# Mutational analysis of a minibinder designed against 5-hydroxyisourate hydrolase

Target, a bacterial 5-hydroxyisourate hydrolase: MKTKNFFIVLMLAIASVSFAQEAKYQLSSHILDITKGEPAPNVKISLSKQDLKGKWTLIDEKITDANGRIPDFLKETKEGNHNGIYKLTYFTEPYFTKLNQTSFYPFIEVVFEIKDGKHYHVPITLSAFGYATYRGN

Starting binder, 75 residues: SAAIMAEIRAIFAAPVPERPARLRAFVAKHPNQNPNLLILLRQLVAEGISLETVLRSLRNNKDDFGDALDDDDDQ

Backbone model:
């Protein structure tokens, strides 16, 4: 690669990394399978926002990564806020079916409110028969 | 701390029916523990899950549970 082409490729790579590193998300989630002591990968999680009439509108739907995480709900923008009442729906039944386990839950819903510009981490600790949720960091 | 971890381990070394009372005593003795850790401990006690099952995940997921436990049980 000629030196000029190397600088162009490097400049484009730096710009791409800078854009990705500057993208911020206000909401993240994490699933820990407490029976296995391991994260729960490949679990679908949907995010819905409640409107003024109390109805739910689907905002986003993603799949947990190898670490059981979705880090990138609610992309931050400069022109507004994400204040409101939200619901995360964890579609956990297929996860347990693949483990040859029967879960009590067909899915799990967690309702919470975002009231400011701070980051919200909403994890779940999960077994086939129970769960707990709380606000993390 | 190693002392706090030893107390938590003693809760889970007890027979399952005794664990709820031992956890309540622990919470009363240590009012400043991370509340998300306490929620997890209650869940483990309620479901009869061993502490050892989740120890690595506690260490690896401080955004869930904070830095309440400094000790690392390397495997």

The target site combined strand residues, including His30, Leu32, Arg69, His121, Thr125 and Ser127, with loops bearing Ile34 to Lys36 and Tyr134 to Asn137. The binder met it mainly through helices 3 and 4. All structures and outcomes described here are model-based predictions, and none has been tested experimentally. Each step was made on, and compared with, the best design so far, termed the parent sequence.

Step 1. Binder Gln43 in helix 3, which lay against target Ile34 and Thr125 and hydrogen-bonded to the side chain and backbone of Thr125, was mutated to Phe. Predicted binding was worse than that of the parent sequence, which was retained. The variant could not be placed reliably on the target. An aromatic ring cannot replace the amide's hydrogen bonds, which probably mattered here.

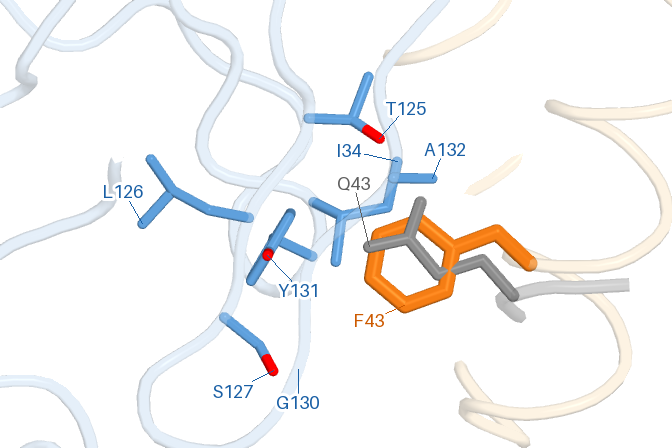
Gln43 to Phe near target Ile34 and Thr125, with the old side chain gray, the new one orange and target residues blue. Each close-up shows one of several predicted models, with close polar atoms joined by dashes; a bond that most other predictions lack is treated as absent in the text.

Step 2. Binder Glu47 to Arg, Asp63 to Leu and Asp64 to Glu were combined. Glu47 had hydrogen-bonded to target Ser127; in helix 4, Asp63 had formed a salt bridge with target Arg69, and Asp64 had hydrogen-bonded to target His30 and His121. In predicted binding, the variant was far inferior to the parent sequence and was discarded. No dependable binding mode emerged. Disturbing three acidic contacts at once was a plausible cause, but their contributions could not be separated.

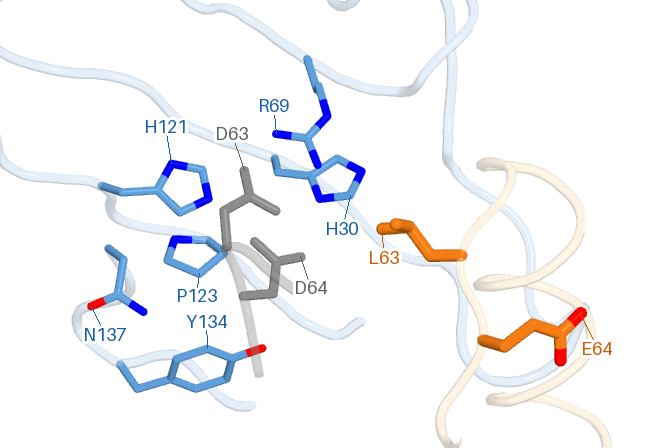
Asp63 to Leu and Asp64 to Glu, overlaid on the parent pose near target His30, Arg69 and His121.

Step 3. Binder Thr53 in helix 4, which rested against target Lys36, was mutated to Gln. This weakened predicted binding, and Thr was kept. Gln53 hydrogen-bonded to the backbone of target Thr35 but gave up the Lys36 contact, suggesting that a compact side chain suited this loop better than a long, flexible one.

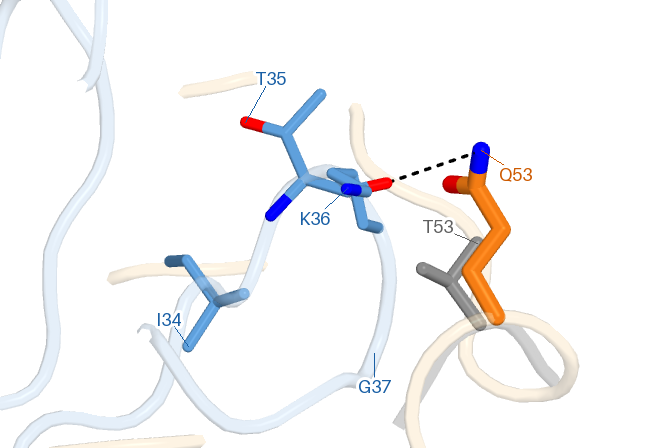
Thr53 to Gln beside target Thr35 and Lys36.

Step 4. The same binder residue, Thr53, next to target Lys36, was mutated to Glu. Once this change was made, the modelled interaction was undermined, and the parent sequence stood. The variant's position on the target was uncertain. Although Glu might have paired with the lysine, the result again pointed to a preference for the shorter side chain.

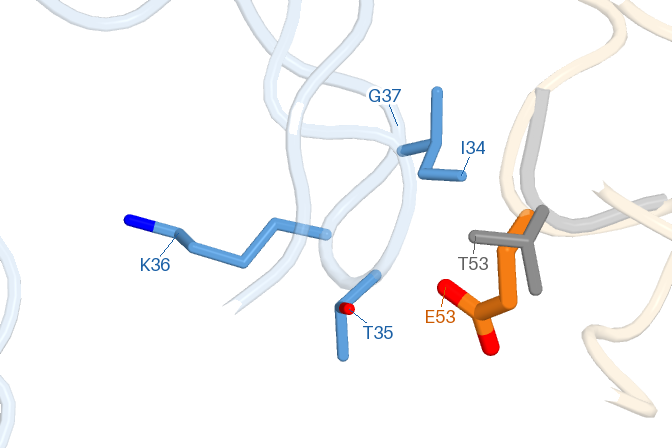
Thr53 to Glu, overlaid on the parent pose near target Thr35 and Lys36.

Step 5. Binder Asn36 to Lys, Val54 to Phe and Ser57 to Ala were combined. Asn36 in helix 3 had contacted target Tyr134 and hydrogen-bonded to the Arg135 backbone. Val54 had touched target Ile34, and Ser57 had touched target Leu32 and bonded to the Gly37 backbone. Predicted binding was on par with that of the parent sequence, which was kept. Lys36 of the binder retained only the Tyr134 contact, Phe54 made no lasting contact, and Ala57 bonded to Gly37 through its backbone. New contacts from binder Arg56 to target Lys36, Gly37 and Glu38 may have offset the losses.

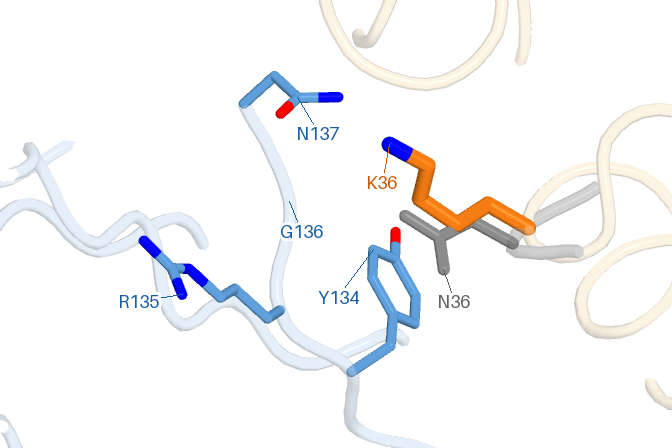
Asn36 to Lys beside target Tyr134 and Arg135.

Step 6. Binder Asn36, with its contacts to target Tyr134 and Arg135, was mutated to Ile alone. In terms of binding the target, this presumably left the binder level with the parent sequence, and it was not adopted. Ile36 still lay against Tyr134 without the hydrogen bond to Arg135, so that bond appeared dispensable.

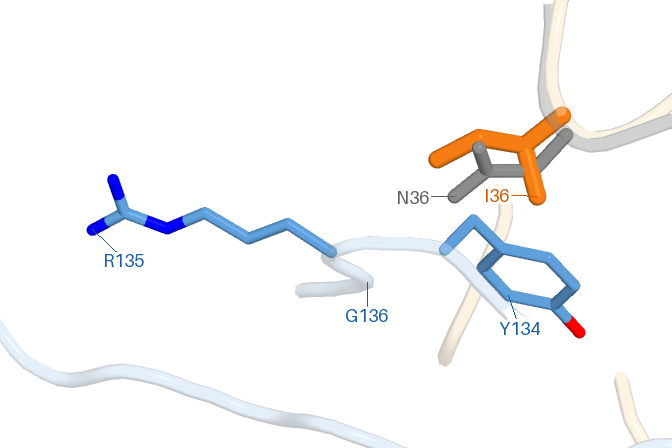
Asn36 to Ile beside target Tyr134 and Arg135.

Step 7. Binder Asn61 in helix 4, which hydrogen-bonded to target His30 and Arg69, was mutated to Leu. The mutation improved predicted binding, and the variant became the parent sequence. Leu61 settled against target Leu32, while binder Leu40 gained contact with target Thr125 and binder Arg56 bonded to the backbone of target Lys36. Burying nonpolar surface against Leu32 was probably worth more than hydrogen bonds for which water can compete.

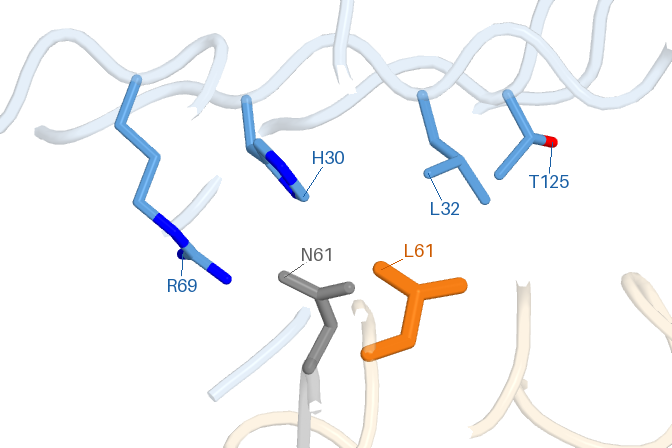
Asn61 to Leu among target His30, Leu32, Arg69 and Thr125.

Step 8. Binder Leu44 to Val, Glu47 to Asp and Asn60 to Leu were combined. Leu44 had touched target Ile34, Glu47 had bonded to target Ser127, and Asn60 had touched target Leu32 and bonded to the Gly37 backbone. With these mutations, the modelled interaction was severely undermined, and none was carried forward. Val44 still reached Ile34, and Leu60 contacted Leu32 and Glu38 without the hydrogen bond. Asp47, one methylene shorter than Glu, no longer engaged Ser127. Either lost bond could have contributed.

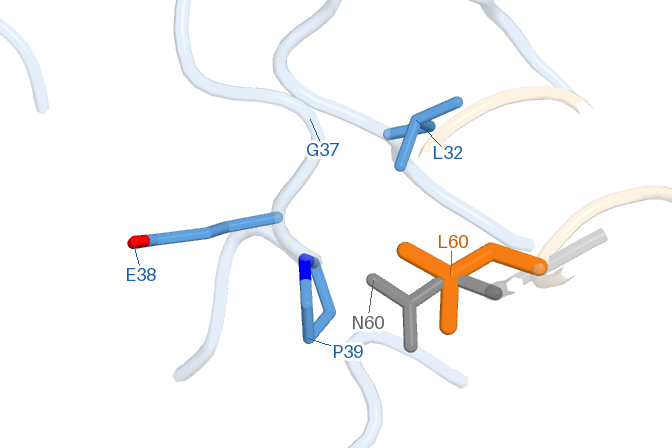
Asn60 to Leu near target Leu32, Gly37 and Glu38.

Step 9. Binder Asn36, still against target Tyr134 and bonded to the Arg135 backbone, was mutated to Phe. Binding was computed to be worse than that of the parent sequence, so Asn remained. Phe36 touched Tyr134 but made no hydrogen bond, and binder Leu40 lost target Thr125. Because Ile had been tolerated without that bond, the bulky ring was the likelier cause.

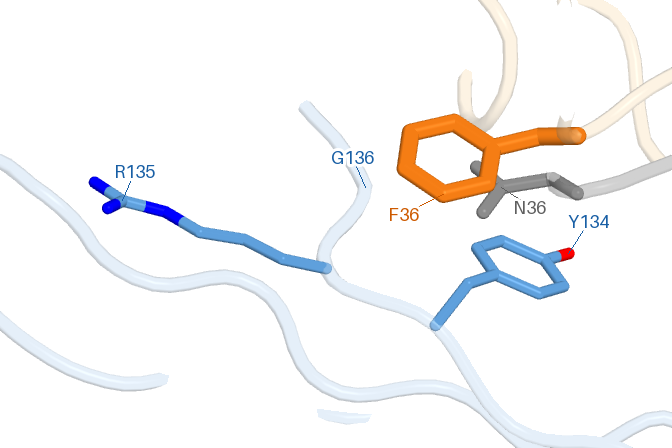
Asn36 to Phe beside target Tyr134 and Arg135.

Step 10. Binder Glu47 in helix 3, the partner of target Ser127, was mutated to Arg alone. For binding the target, the variant was predicted to be far inferior to the parent sequence, and it was dropped. Arg47 still bonded to Ser127, but binder Leu40 and Gln43 lost their packing against target Thr125, and binder Leu44 lost target Ile34. The longer, oppositely charged side chain may have unseated helix 3.

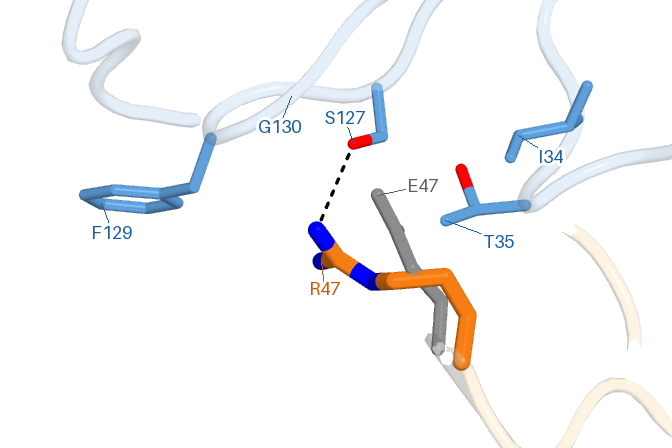
Glu47 to Arg near target Ile34, Thr35 and Ser127.

Step 11. Binder Leu40 in helix 3, which lay against target Thr125, was mutated to Val. This improved predicted binding and gave a new parent sequence. Val40 contacted target Tyr134 instead, binder Leu61 reached Thr125, and binder Asp64 gained contacts with target Gly136 and the Asn137 backbone. The smaller nonpolar side chain probably let both helices fit more closely.

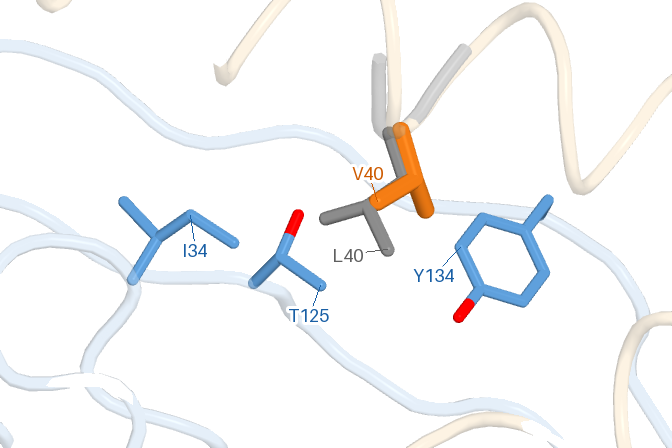
Leu40 to Val near target Ile34, Thr125 and Tyr134.

Step 12. Binder Val40 to Glu, Glu47 to Met and Arg56 to Thr were combined. Val40 had touched target Tyr134, Glu47 had bonded to target Ser127, and Arg56 had contacted target Gly37 and the Lys36 backbone. Once these were made, the computed interaction was greatly weakened, and the parent sequence was retained. Glu40 hydrogen-bonded to target Thr125 and Tyr134, while binder Gln43 lost its packing and backbone bond at Thr125. Met47 lay on target Ile34 and Thr35, and Thr56 kept only Gly37. Competition between Glu40 and Gln43 was one possible explanation, alongside the lost Ser127 and Lys36 bonds.

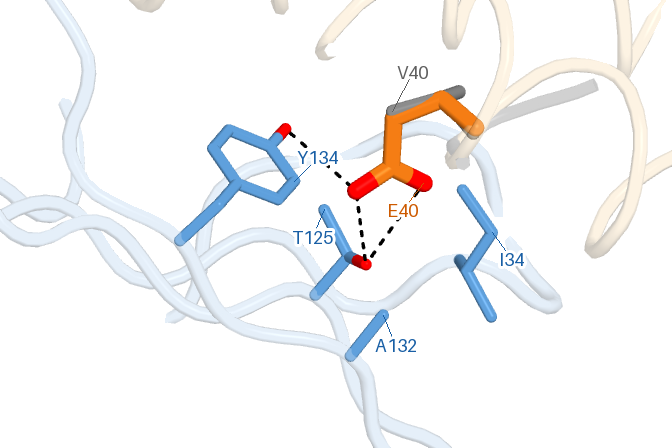
Val40 to Glu near target Thr125 and Tyr134.

Step 13. Binder Ala6 to Arg, Leu44 to Met and Asn60 to His were combined. Ala6 in helix 1 had no stable target contact, Leu44 had touched target Ile34, and Asn60 had engaged target Leu32 and Gly37. Predicted binding was better than that of the parent sequence, and all three were carried forward. Arg6 stayed off the interface and Met44 kept Ile34. His60 lay against target Leu32 and Pro39, and its backbone bonded to target Arg69. The broader contact of the ring may have helped, although no mutation was tested separately.

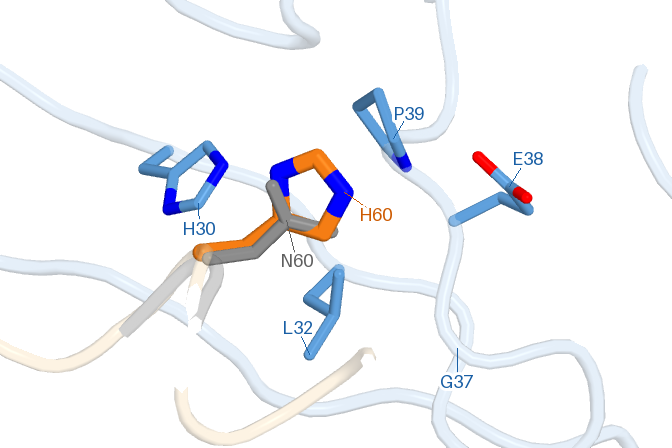
Asn60 to His near target Leu32, Gly37 and Pro39.

Step 14. Binder Gln43 to Leu, Met44 to Phe and Asp63 to Pro were combined. Gln43 had hydrogen-bonded to target Thr125, Met44 had touched target Ile34, and the Asp63 backbone had bonded to target Asn137. These mutations presumably made the binder far inferior to the parent sequence in binding, and they were discarded. Leu43 packed against target Ile34, Thr125 and Tyr131 without hydrogen bonds, while Phe44 and Pro63 kept their predecessors' contacts. Loss of the Gln43 bonds was a likely contributor, as in step 1, though proline may also have strained helix 4.

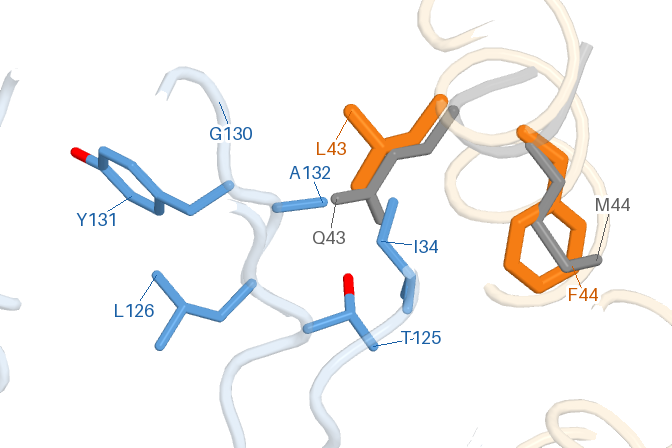
Gln43 to Leu and Met44 to Phe near target Ile34, Thr125 and Tyr131.

Step 15. Binder Val40 to Pro, Met44 to Phe and Asp72 to Val were combined. Val40 and Met44 had touched target Tyr134 and Ile34, respectively, and Asp72 lay in a loop without persistent target contact. The combination weakened predicted binding and was not kept. Contacts at all three positions were unchanged, though binder Asp64 lost a bond to the backbone of target Asn137. Distortion of helix 3 by proline or crowding by Phe44 was possible, but the contacts did not establish a cause.

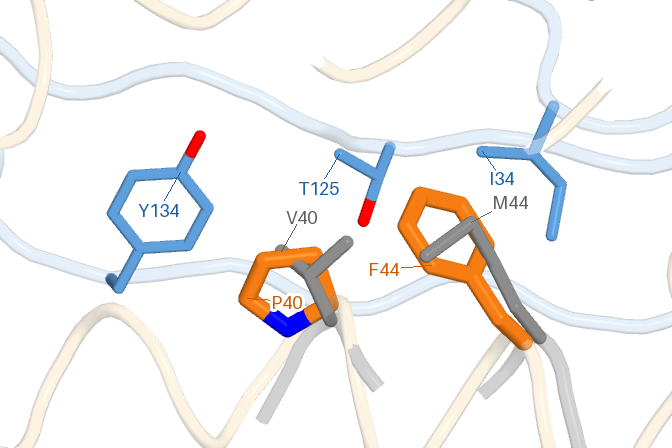
Val40 to Pro and Met44 to Phe near target Ile34, Thr125 and Tyr134.

Step 16. Binder Phe65 in helix 4, which by now only grazed target Asn137, was mutated to Gln. After this change, the modelled interaction was severely undermined, so Phe remained. Gln65 hydrogen-bonded to target Tyr134, but the binder shifted, and its His60, Leu61 and Asp63 lost contacts with target Arg69, Thr125 and Asn137, respectively. The aromatic ring may have supported the geometry of helix 4 despite making little direct contact.

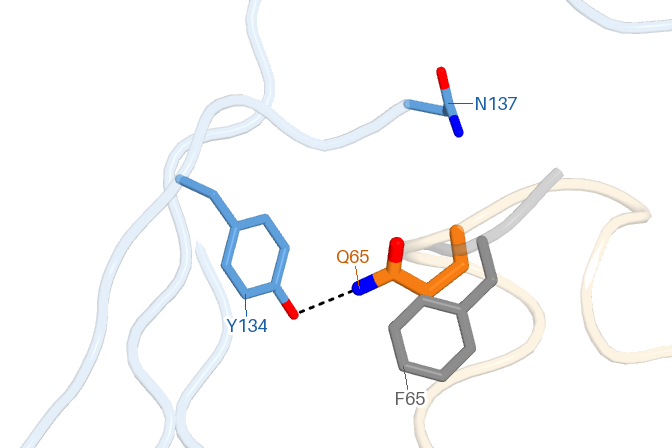
Phe65 to Gln near target Tyr134 and Asn137, with the old binder overlaid on the new pose.

Step 17. Binder Asp71, a loop residue without sustained target contact, was mutated to His. Predicted binding was on par with that of the parent sequence, which was kept. His71 also stayed clear of the target, which probably explained the tolerance.

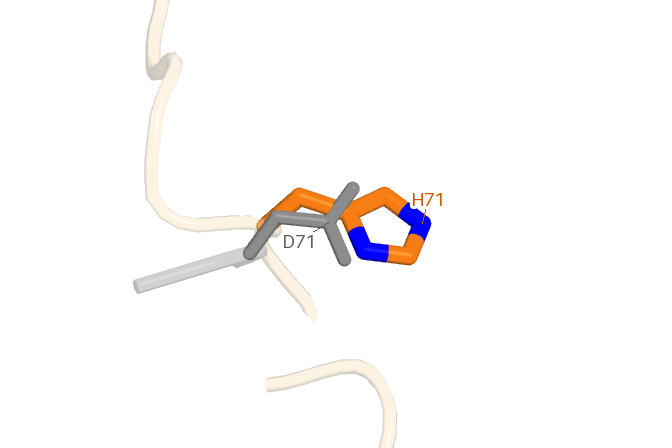
Asp71 to His, with no target residue close enough to be drawn.

Step 18. Binder Asn36, against target Tyr134 and bonded to the Arg135 backbone, was mutated to His. In expected binding, the variant was inferior to the parent sequence and was not adopted. His36 preserved both interactions and added packing against Arg135, but binder Asp63 and Asp64 lost bonds to target Asn137. As with Phe, a ring here seemed to disturb contacts elsewhere.

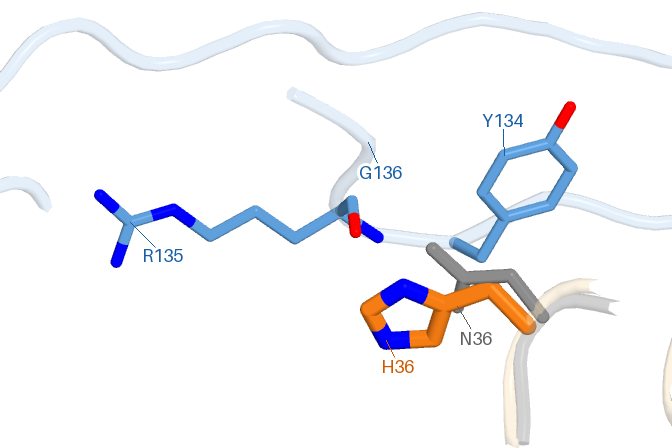
Asn36 to His beside target Tyr134 and Arg135.

The best design came from step 13 and carried Ala6 to Arg, Leu40 to Val, Leu44 to Met, Asn60 to His and Asn61 to Leu. It was predicted to bind far better than the starting binder, with a confidently modelled interface.

Final binder: SAAIMREIRAIFAAPVPERPARLRAFVAKHPNQNPNLLIVLRQMVAEGISLETVLRSLRHLKDDFGDALDDDDDQ

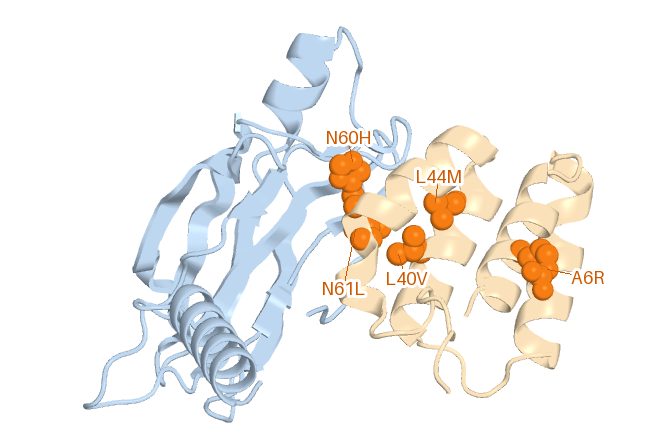
The final complex, with the target pale blue, the binder pale orange and side chains that differ from the start as orange spheres.

Overall, the predictions favored nonpolar packing secured by a few well-placed hydrogen bonds. On binder helix 3, they favored Gln43 bonded to target Thr125, Glu47 bonded to target Ser127, and a small nonpolar Val40 beside Ile39 against target Tyr134. Both Leu and Met served at binder position 44, against target Ile34. On helix 4, they favored Leu61 against target Leu32 and Thr125, a compact Thr53 beside target Lys36, and retention of Phe65. Binder His60 against target Leu32 and Pro39, Arg56 at target Lys36 to Glu38, and Asp63 and Asp64 at target Asn137 completed the interface, although their individual contributions were not isolated.

The predictions disfavored aromatic rings at binder position 36, nonpolar replacements for Gln43, Arg at 47, longer polar side chains at 53 and Gln at 65. Proline at 40 or 63 and Phe at 44 were seen only in combinations with weaker predicted binding. A new hydrogen bond was not enough when the surrounding contacts were lost.